# Nanobody design against a PAS fold-4 domain-containing protein

The target is a PAS fold-4 domain-containing protein from a Chloroflexota bacterium.

Target sequence: METTQATSRRTGPETRPAALATGPGHVVVHGNPAFRAMFGDGAVGLPARESMLGLPPAAFDLLDAVLRRGRPLAGWIRVDDREWRLTATPRREFGTNEVYGVAFHLRARDDLPIASSS

Starting nanobody, numbered sequentially along the chain: QVQLVESGGGLVQAGGSLRLSCAASRRTSSIYSMAWFRQAPGKEREFVAKIIMSNGRTTYGDSVKGRFTISRDKGKNTVYLQMDSLKPEDTAVYYCAADVFEALDDDNGYFDYWGQGTQVTVSS

The two are predicted to dock like this:
Amino acid sequence: METTQATSRRTGPETRPAALATGPGHVVVHGNPAFRAMFGDGAVGLPARESMLGLPPAAFDLLDAVLRRGRPLAGWIRVDDREWRLTATPRREFGTNEVYGVAFHLRARDDLPIASSS
Amino acid sequence: QVQLVESGGGLVQAGGSLRLSCAASRRTSSIYSMAWFRQAPGKEREFVAKIIMSNGRTTYGDSVKGRFTISRDKGKNTVYLQMDSLKPEDTAVYYCAADVFEALDDDNGYFDYWGQGTQVTVSS
């Protein structure tokens, strides 16, 4: 039974799709298992606009803004009648401190532990 | 793209009141926050007030706390600044600002969109 070890050691609170992107085209250089489940294994290695189909322009505008502002940002986007919180942080080059990419994750609104807003 | 239009500025006597308005147009996405800043000649731009559009949470600069109130039209991209107990020191150009994203590092100093400003002059 060779298949059980990989699943048992990887169970944990990694339910949010997360990825690392590089450059102004946001080429995805890494995606966690949840990201790859949502967007496919082939999404890694492509510009985010080409690999993350179905996301609205606002998602990529947020990634662009993180590169431009050099600051961590979040925003709500709508995908398939669900709202998602996109959170993104600038990736910085050691030594120069220049922003060269964006690390980001998505969390569905239904996953947030919110008591009430009323 | 977001365009902001301020109104309600003018000349008022010290101790008086004014209400500023700012209406925002948007192309695609909801506005996360709107804010007022002010700048007097020869001084740095100063944060006045901010409101989170979804829940109405407000933040005020220390110099206006207790005298100014920011509010919003629920369901619209319009904010107001009620300015009471005005002082000559409140004389400035007041700017409306908006951000479509939440800044996670709690910086009230950056907004992507700015209005052209409206003059408020408080005479003694």

All structures and outcomes here are computed predictions, and none comes from a binding experiment.

## E102->Y + L104->Y

In the binder's CDR3 loop, E102 forms a salt bridge with target R85 and a backbone hydrogen bond with A74. L104 bonds backbone to backbone with target P72 and lies against P72, L73 and A74. What happens when both become tyrosine?

Prediction: The candidate is predicted to bind far worse than the start, with no reliable pose. Lost charge or added bulk could be responsible.

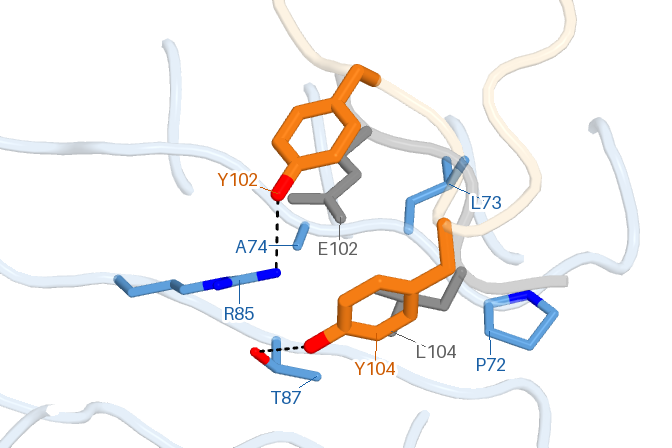
E102->Y + L104->Y near target P72, L73, A74 and R85, with old side chains gray, new ones orange and target residues blue. In every panel, a dashed line is a polar contact in that particular model; the description keeps to bonds found in a majority of the models.

## E102->T

Can threonine replace binder E102, the partner of target A74 and R85, with nothing else changed?

Prediction: This candidate is expected to bind far worse, and its placement is uncertain. Threonine is short and neutral, so the salt bridge to R85 probably matters.

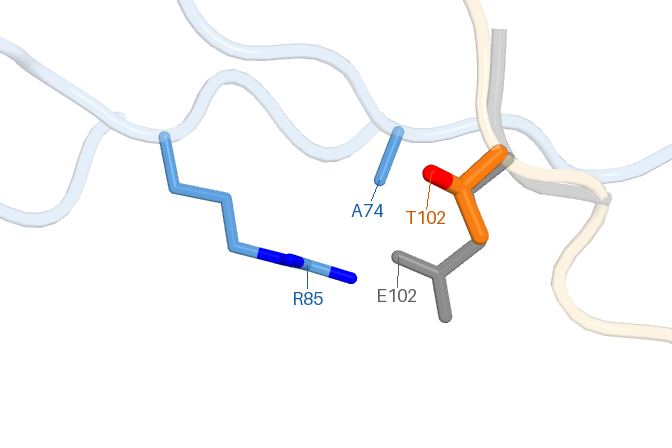
E102->T beside target A74 and R85.

## L104->E + D105->N

Binder L104 covers target P72 through A74, while D105 pairs with target R71 and touches P72. How does moving the negative charge from 105 to 104 fare?

Prediction: Far worse binding is predicted, and no dependable pose emerges. Glutamate may suit the nonpolar patch poorly, and asparagine cannot form a salt bridge.

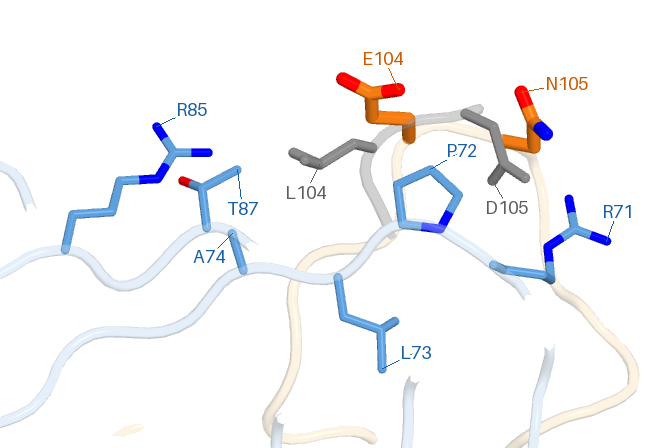
L104->E + D105->N near target R71 through A74 and R85.

## F101->L + A103->G

Binder F101 rests against D61, L62 and A65 on a target helix and L73 on a strand. A103 only grazes target R69, P72 and L73. What do smaller residues do here?

Prediction: The candidate is modelled to bind far worse and cannot be placed with confidence. Leucine may underfill the ring's space, or glycine may loosen the loop.

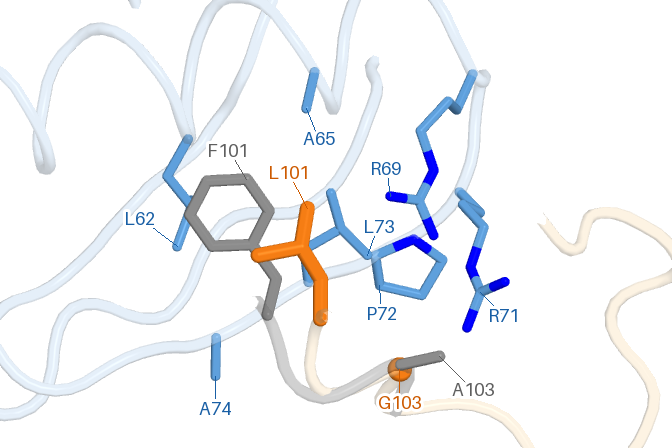
F101->L + A103->G near target L62, A65, R69 and L73.

## A103->P + D112->E

Binder A103 makes only glancing contact, and D112 forms salt bridges with R68 and R69 on the target helix. What follows from a proline and a longer acid?

Prediction: This pair is predicted to bind better and becomes the best design so far. E112 keeps the salt bridges, and P103 brushes target P72 and L73. The contacts hardly change, leaving the gain unexplained, though a stiffer loop or longer reach could contribute.

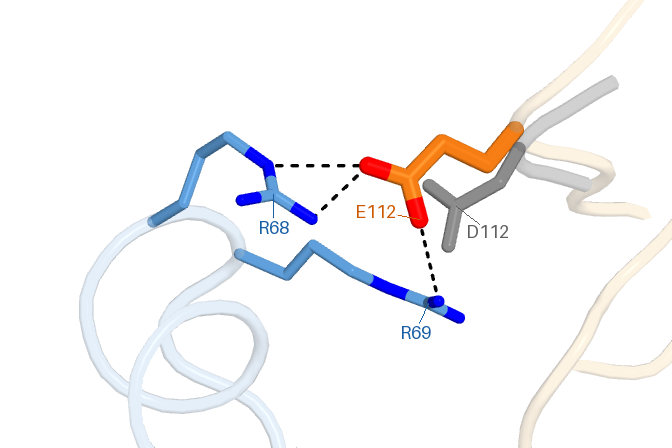
D112->E beside target R68 and R69.

## E112->F

Binder E112 now pairs with target R68 and R69. Can an aromatic ring take its place?

Prediction: With phenylalanine, the design is predicted to bind far worse and has no trustworthy pose. Rings can stack against arginine, but this site appears to need negative charge.

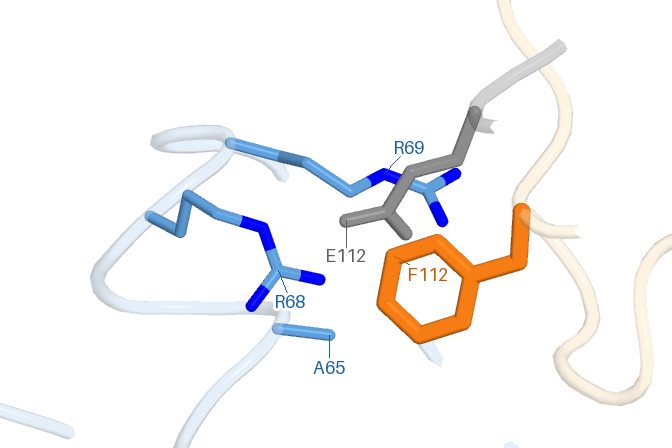
E112->F near target A65, R68 and R69.

## Y110->Q

In the best design so far, binder Y110 leans against target R69. How does a slimmer, polar glutamine compare?

Prediction: The candidate is expected to bind better, and Q110 is carried forward. It makes backbone hydrogen bonds with R69 and R71, and also lies against R71 with a further hydrogen bond. Elsewhere in the binder, P103 gains contact with R71, D107 a backbone hydrogen bond to R71, and E112 close contact with R69. Removing the ring may let the loop settle closer.

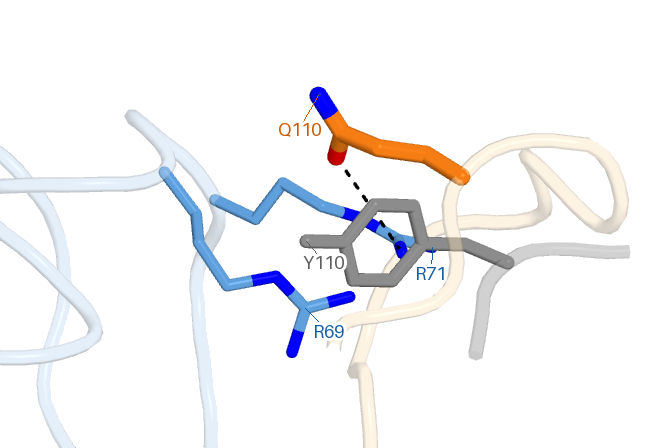
Y110->Q beside target R69 and R71.

## F111->L

Binder F111 sits at the edge of the interface, just brushing target R69. Does leucine make a difference?

Prediction: Binding is predicted to be about the same, so F111 stays. Leucine touches R69 just as lightly, suggesting that the ring adds little. Binder Q110 loses a hydrogen bond to target R71 at no evident cost.

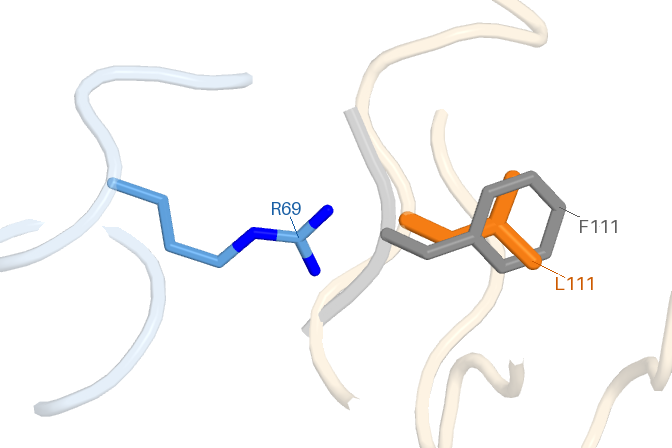
F111->L beside target R69.

## G109->N + Q110->D

Binder G109 has no lasting target contact, while Q110 hydrogen bonds with target R69 and R71. What do asparagine and aspartate bring?

Prediction: Together they are predicted to bind better, giving a new best design so far. D110 keeps the backbone hydrogen bonds and adds salt bridges with both arginines, while N109 stays clear of the target. Charge pairing is the likely reason, although neither replacement is tested alone.

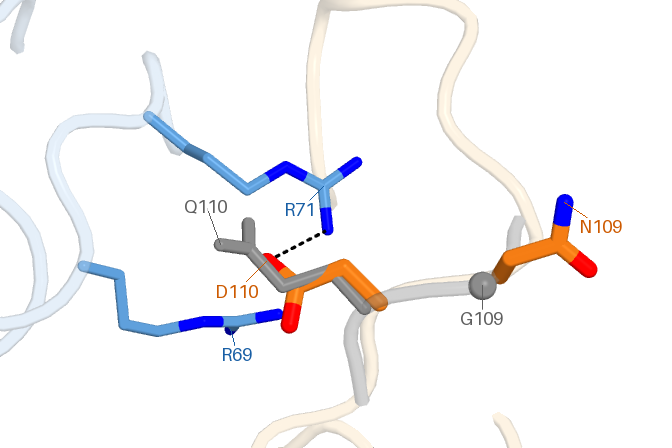
G109->N + Q110->D near target R69 and R71.

## F101->M + E112->Y

Binder F101 spans target D61, L62, A65 and L73, and E112 pairs with target R68 and R69. Can methionine and tyrosine fill these roles?

Prediction: The candidate is computed to bind far worse. M101 reaches only L62 and A65, and Y112 rests on R68 without salt bridges. Either loss could account for the drop.

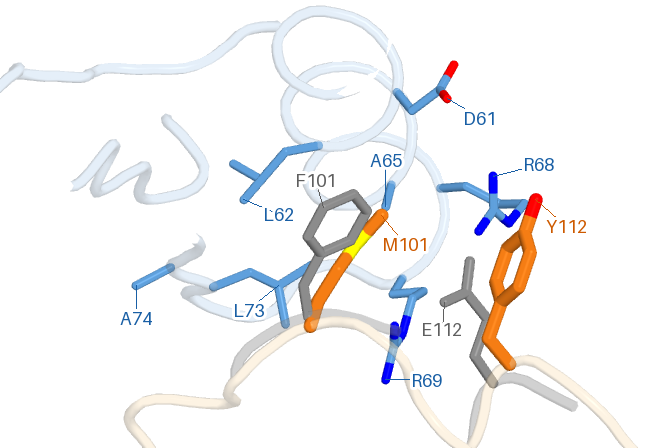
F101->M + E112->Y near target D61, L62, A65, R68, R69 and L73.

## E102->D + E112->Y

Binder E102 engages target A74 and R85, and E112 engages target R68 and R69. What if the first is shortened and the second made aromatic?

Prediction: This combination is expected to bind far worse, with no convincing pose. Aspartate may fall short of R85, but tyrosine also removes the charge at 112, so the cause is unresolved.

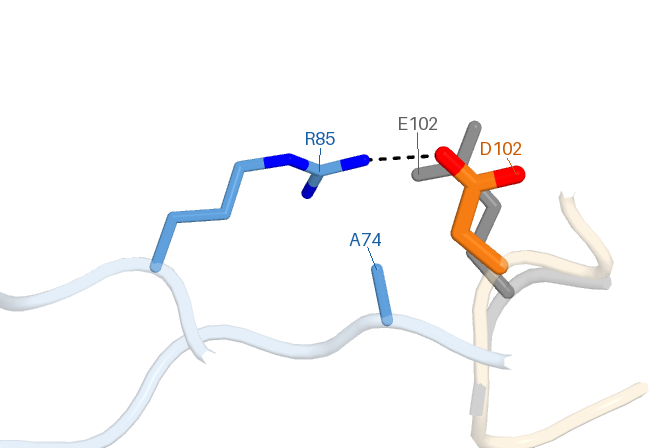
E102->D beside target A74 and R85.

## D110->W + E112->D

Binder D110 bridges target R69 and R71, beside the pairing of E112 with R68 and R69. How do tryptophan and a shorter acid fare?

Prediction: The design is predicted to bind far worse. W110 merely lies against R69, and binder P103 and D107 lose contacts with R71. D112 still forms its salt bridges, which points toward the bulky, neutral tryptophan as the likelier cause.

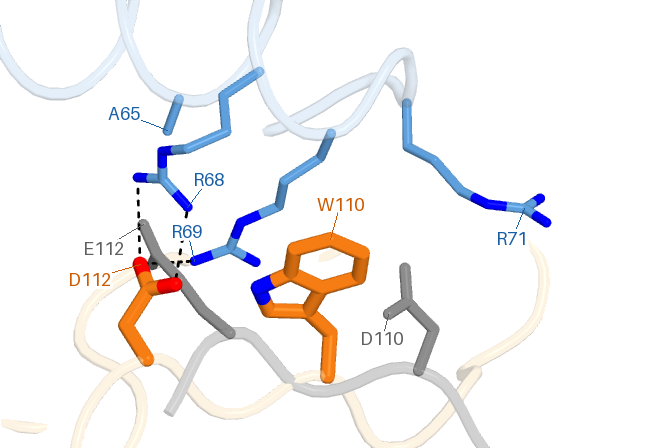
D110->W + E112->D near target R68, R69 and R71.

## L104->P + D105->V

Binder L104 makes a backbone hydrogen bond with target P72, and D105 a salt bridge with target R71. What happens with proline and valine?

Prediction: Far worse binding is expected, and the pose is unresolved. Proline has no backbone NH to donate and valine has no charge, so both interactions may be lost.

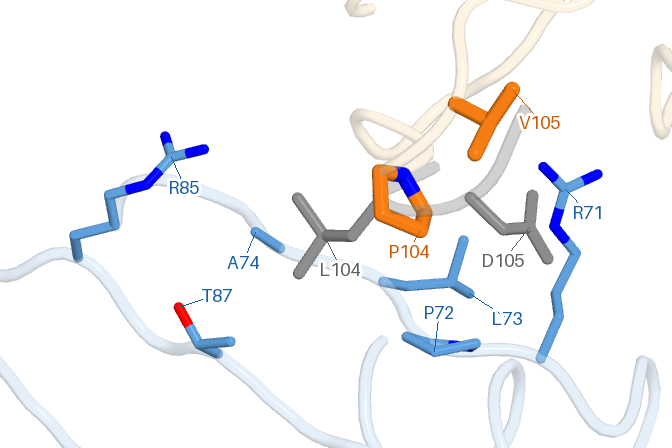
L104->P + D105->V near target R71 through A74.

## F101->I + E102->T

Binder F101 contacts target D61, L62, A65 and L73, while E102 holds target A74 and R85. Do two beta-branched residues suit this stretch?

Prediction: The candidate is modelled to bind far worse. I101 touches only L62 and L73. T102 keeps the backbone bond to A74 but lacks the salt bridge to R85. Binder E112 loses its pairing with target R68 and its close contact with R69, although D107 gains contact with R71. The earlier result for E102->T alone suggests that it could explain much of the drop.

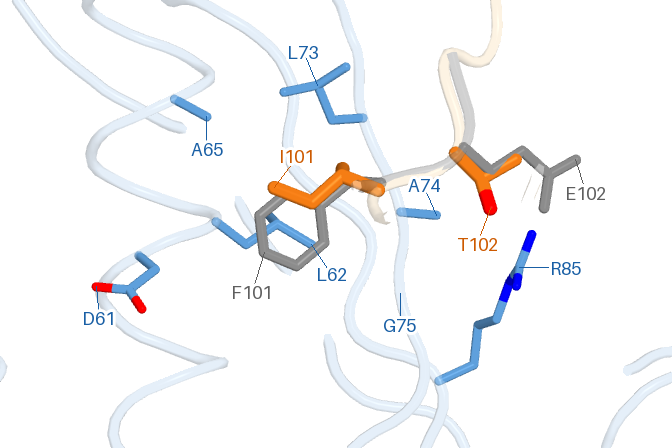
F101->I + E102->T near target L62, A65, L73, A74 and R85.

## D105->R + D107->E

Binder D105 forms a salt bridge with target R71, and D107 a backbone hydrogen bond with it. What comes of reversing one charge and lengthening the other side chain?

Prediction: This design is predicted to bind worse. R105 still touches target P72 but trades the salt bridge for a backbone hydrogen bond, and E107 only skims R71. A positive charge beside that arginine is probably unfavorable.

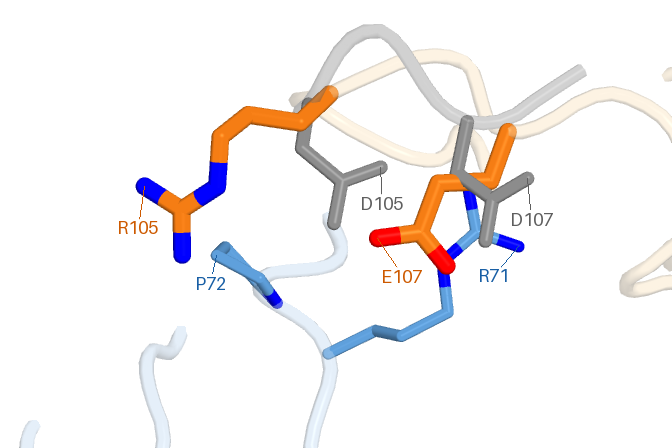
D105->R + D107->E near target R71 and P72.

## N55->H

Binder N55 lies in CDR2 and makes no consistent contact with the target. Does histidine change anything?

Prediction: Predicted binding is essentially unchanged, and N55 is retained. Histidine finds no steady partner either, which probably explains the result.

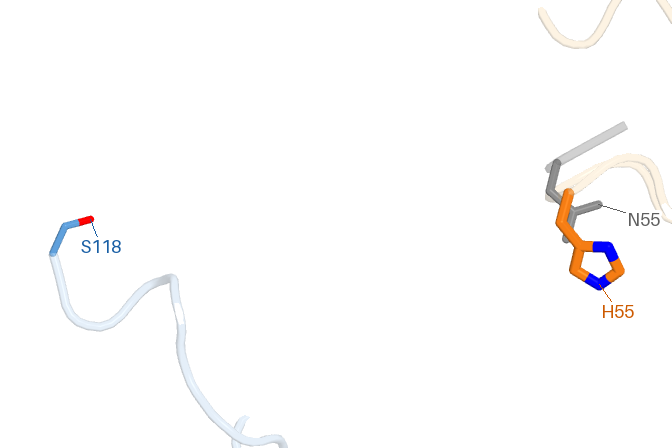
N55->H with target S118.

## The final design

The best design overall carries A103->P + G109->N + Y110->D + D112->E. It is predicted to bind far better than the start, with a confidently modelled interface.

Final sequence: QVQLVESGGGLVQAGGSLRLSCAASRRTSSIYSMAWFRQAPGKEREFVAKIIMSNGRTTYGDSVKGRFTISRDKGKNTVYLQMDSLKPEDTAVYYCAADVFEPLDDDNNDFEYWGQGTQVTVSS

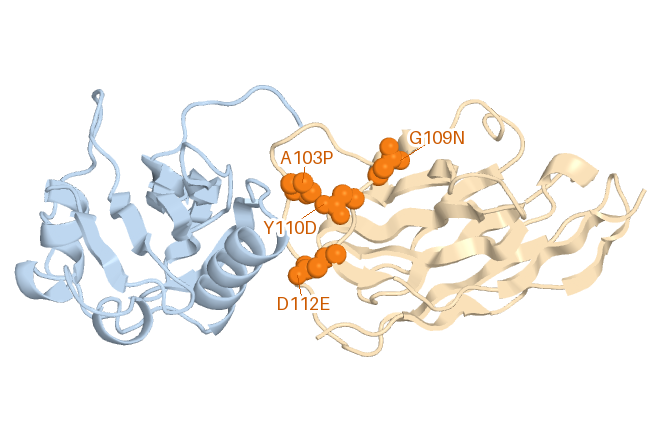
The final complex, with the target pale blue, the binder pale orange and side chains that differ from the start as orange spheres.

## What this target wants from a binder

The predictions favor an acidic CDR3 that meets the target's arginines. Binder D99 pairs with R69, E102 with R85, D105 with R71, D110 with R69 and R71, and E112 with R68 and R69. Binder D107 adds a backbone hydrogen bond to R71.

Nonpolar contacts complete the modelled interface. Binder F101 supplies a broad ring between the target's helix and strand, and L104 covers target P72 through A74. The backbones of binder 102 and 104 bond to that same stretch, and proline fits between them at 103.

The predictions argue most directly against losing the acid at binder 102 or 112, and against a large ring at 110. Replacements at 101, 104 and 105 also fare poorly, though only in pairs, so their individual costs are uncertain. Binder positions 55 and 111 appear to tolerate the replacements tried.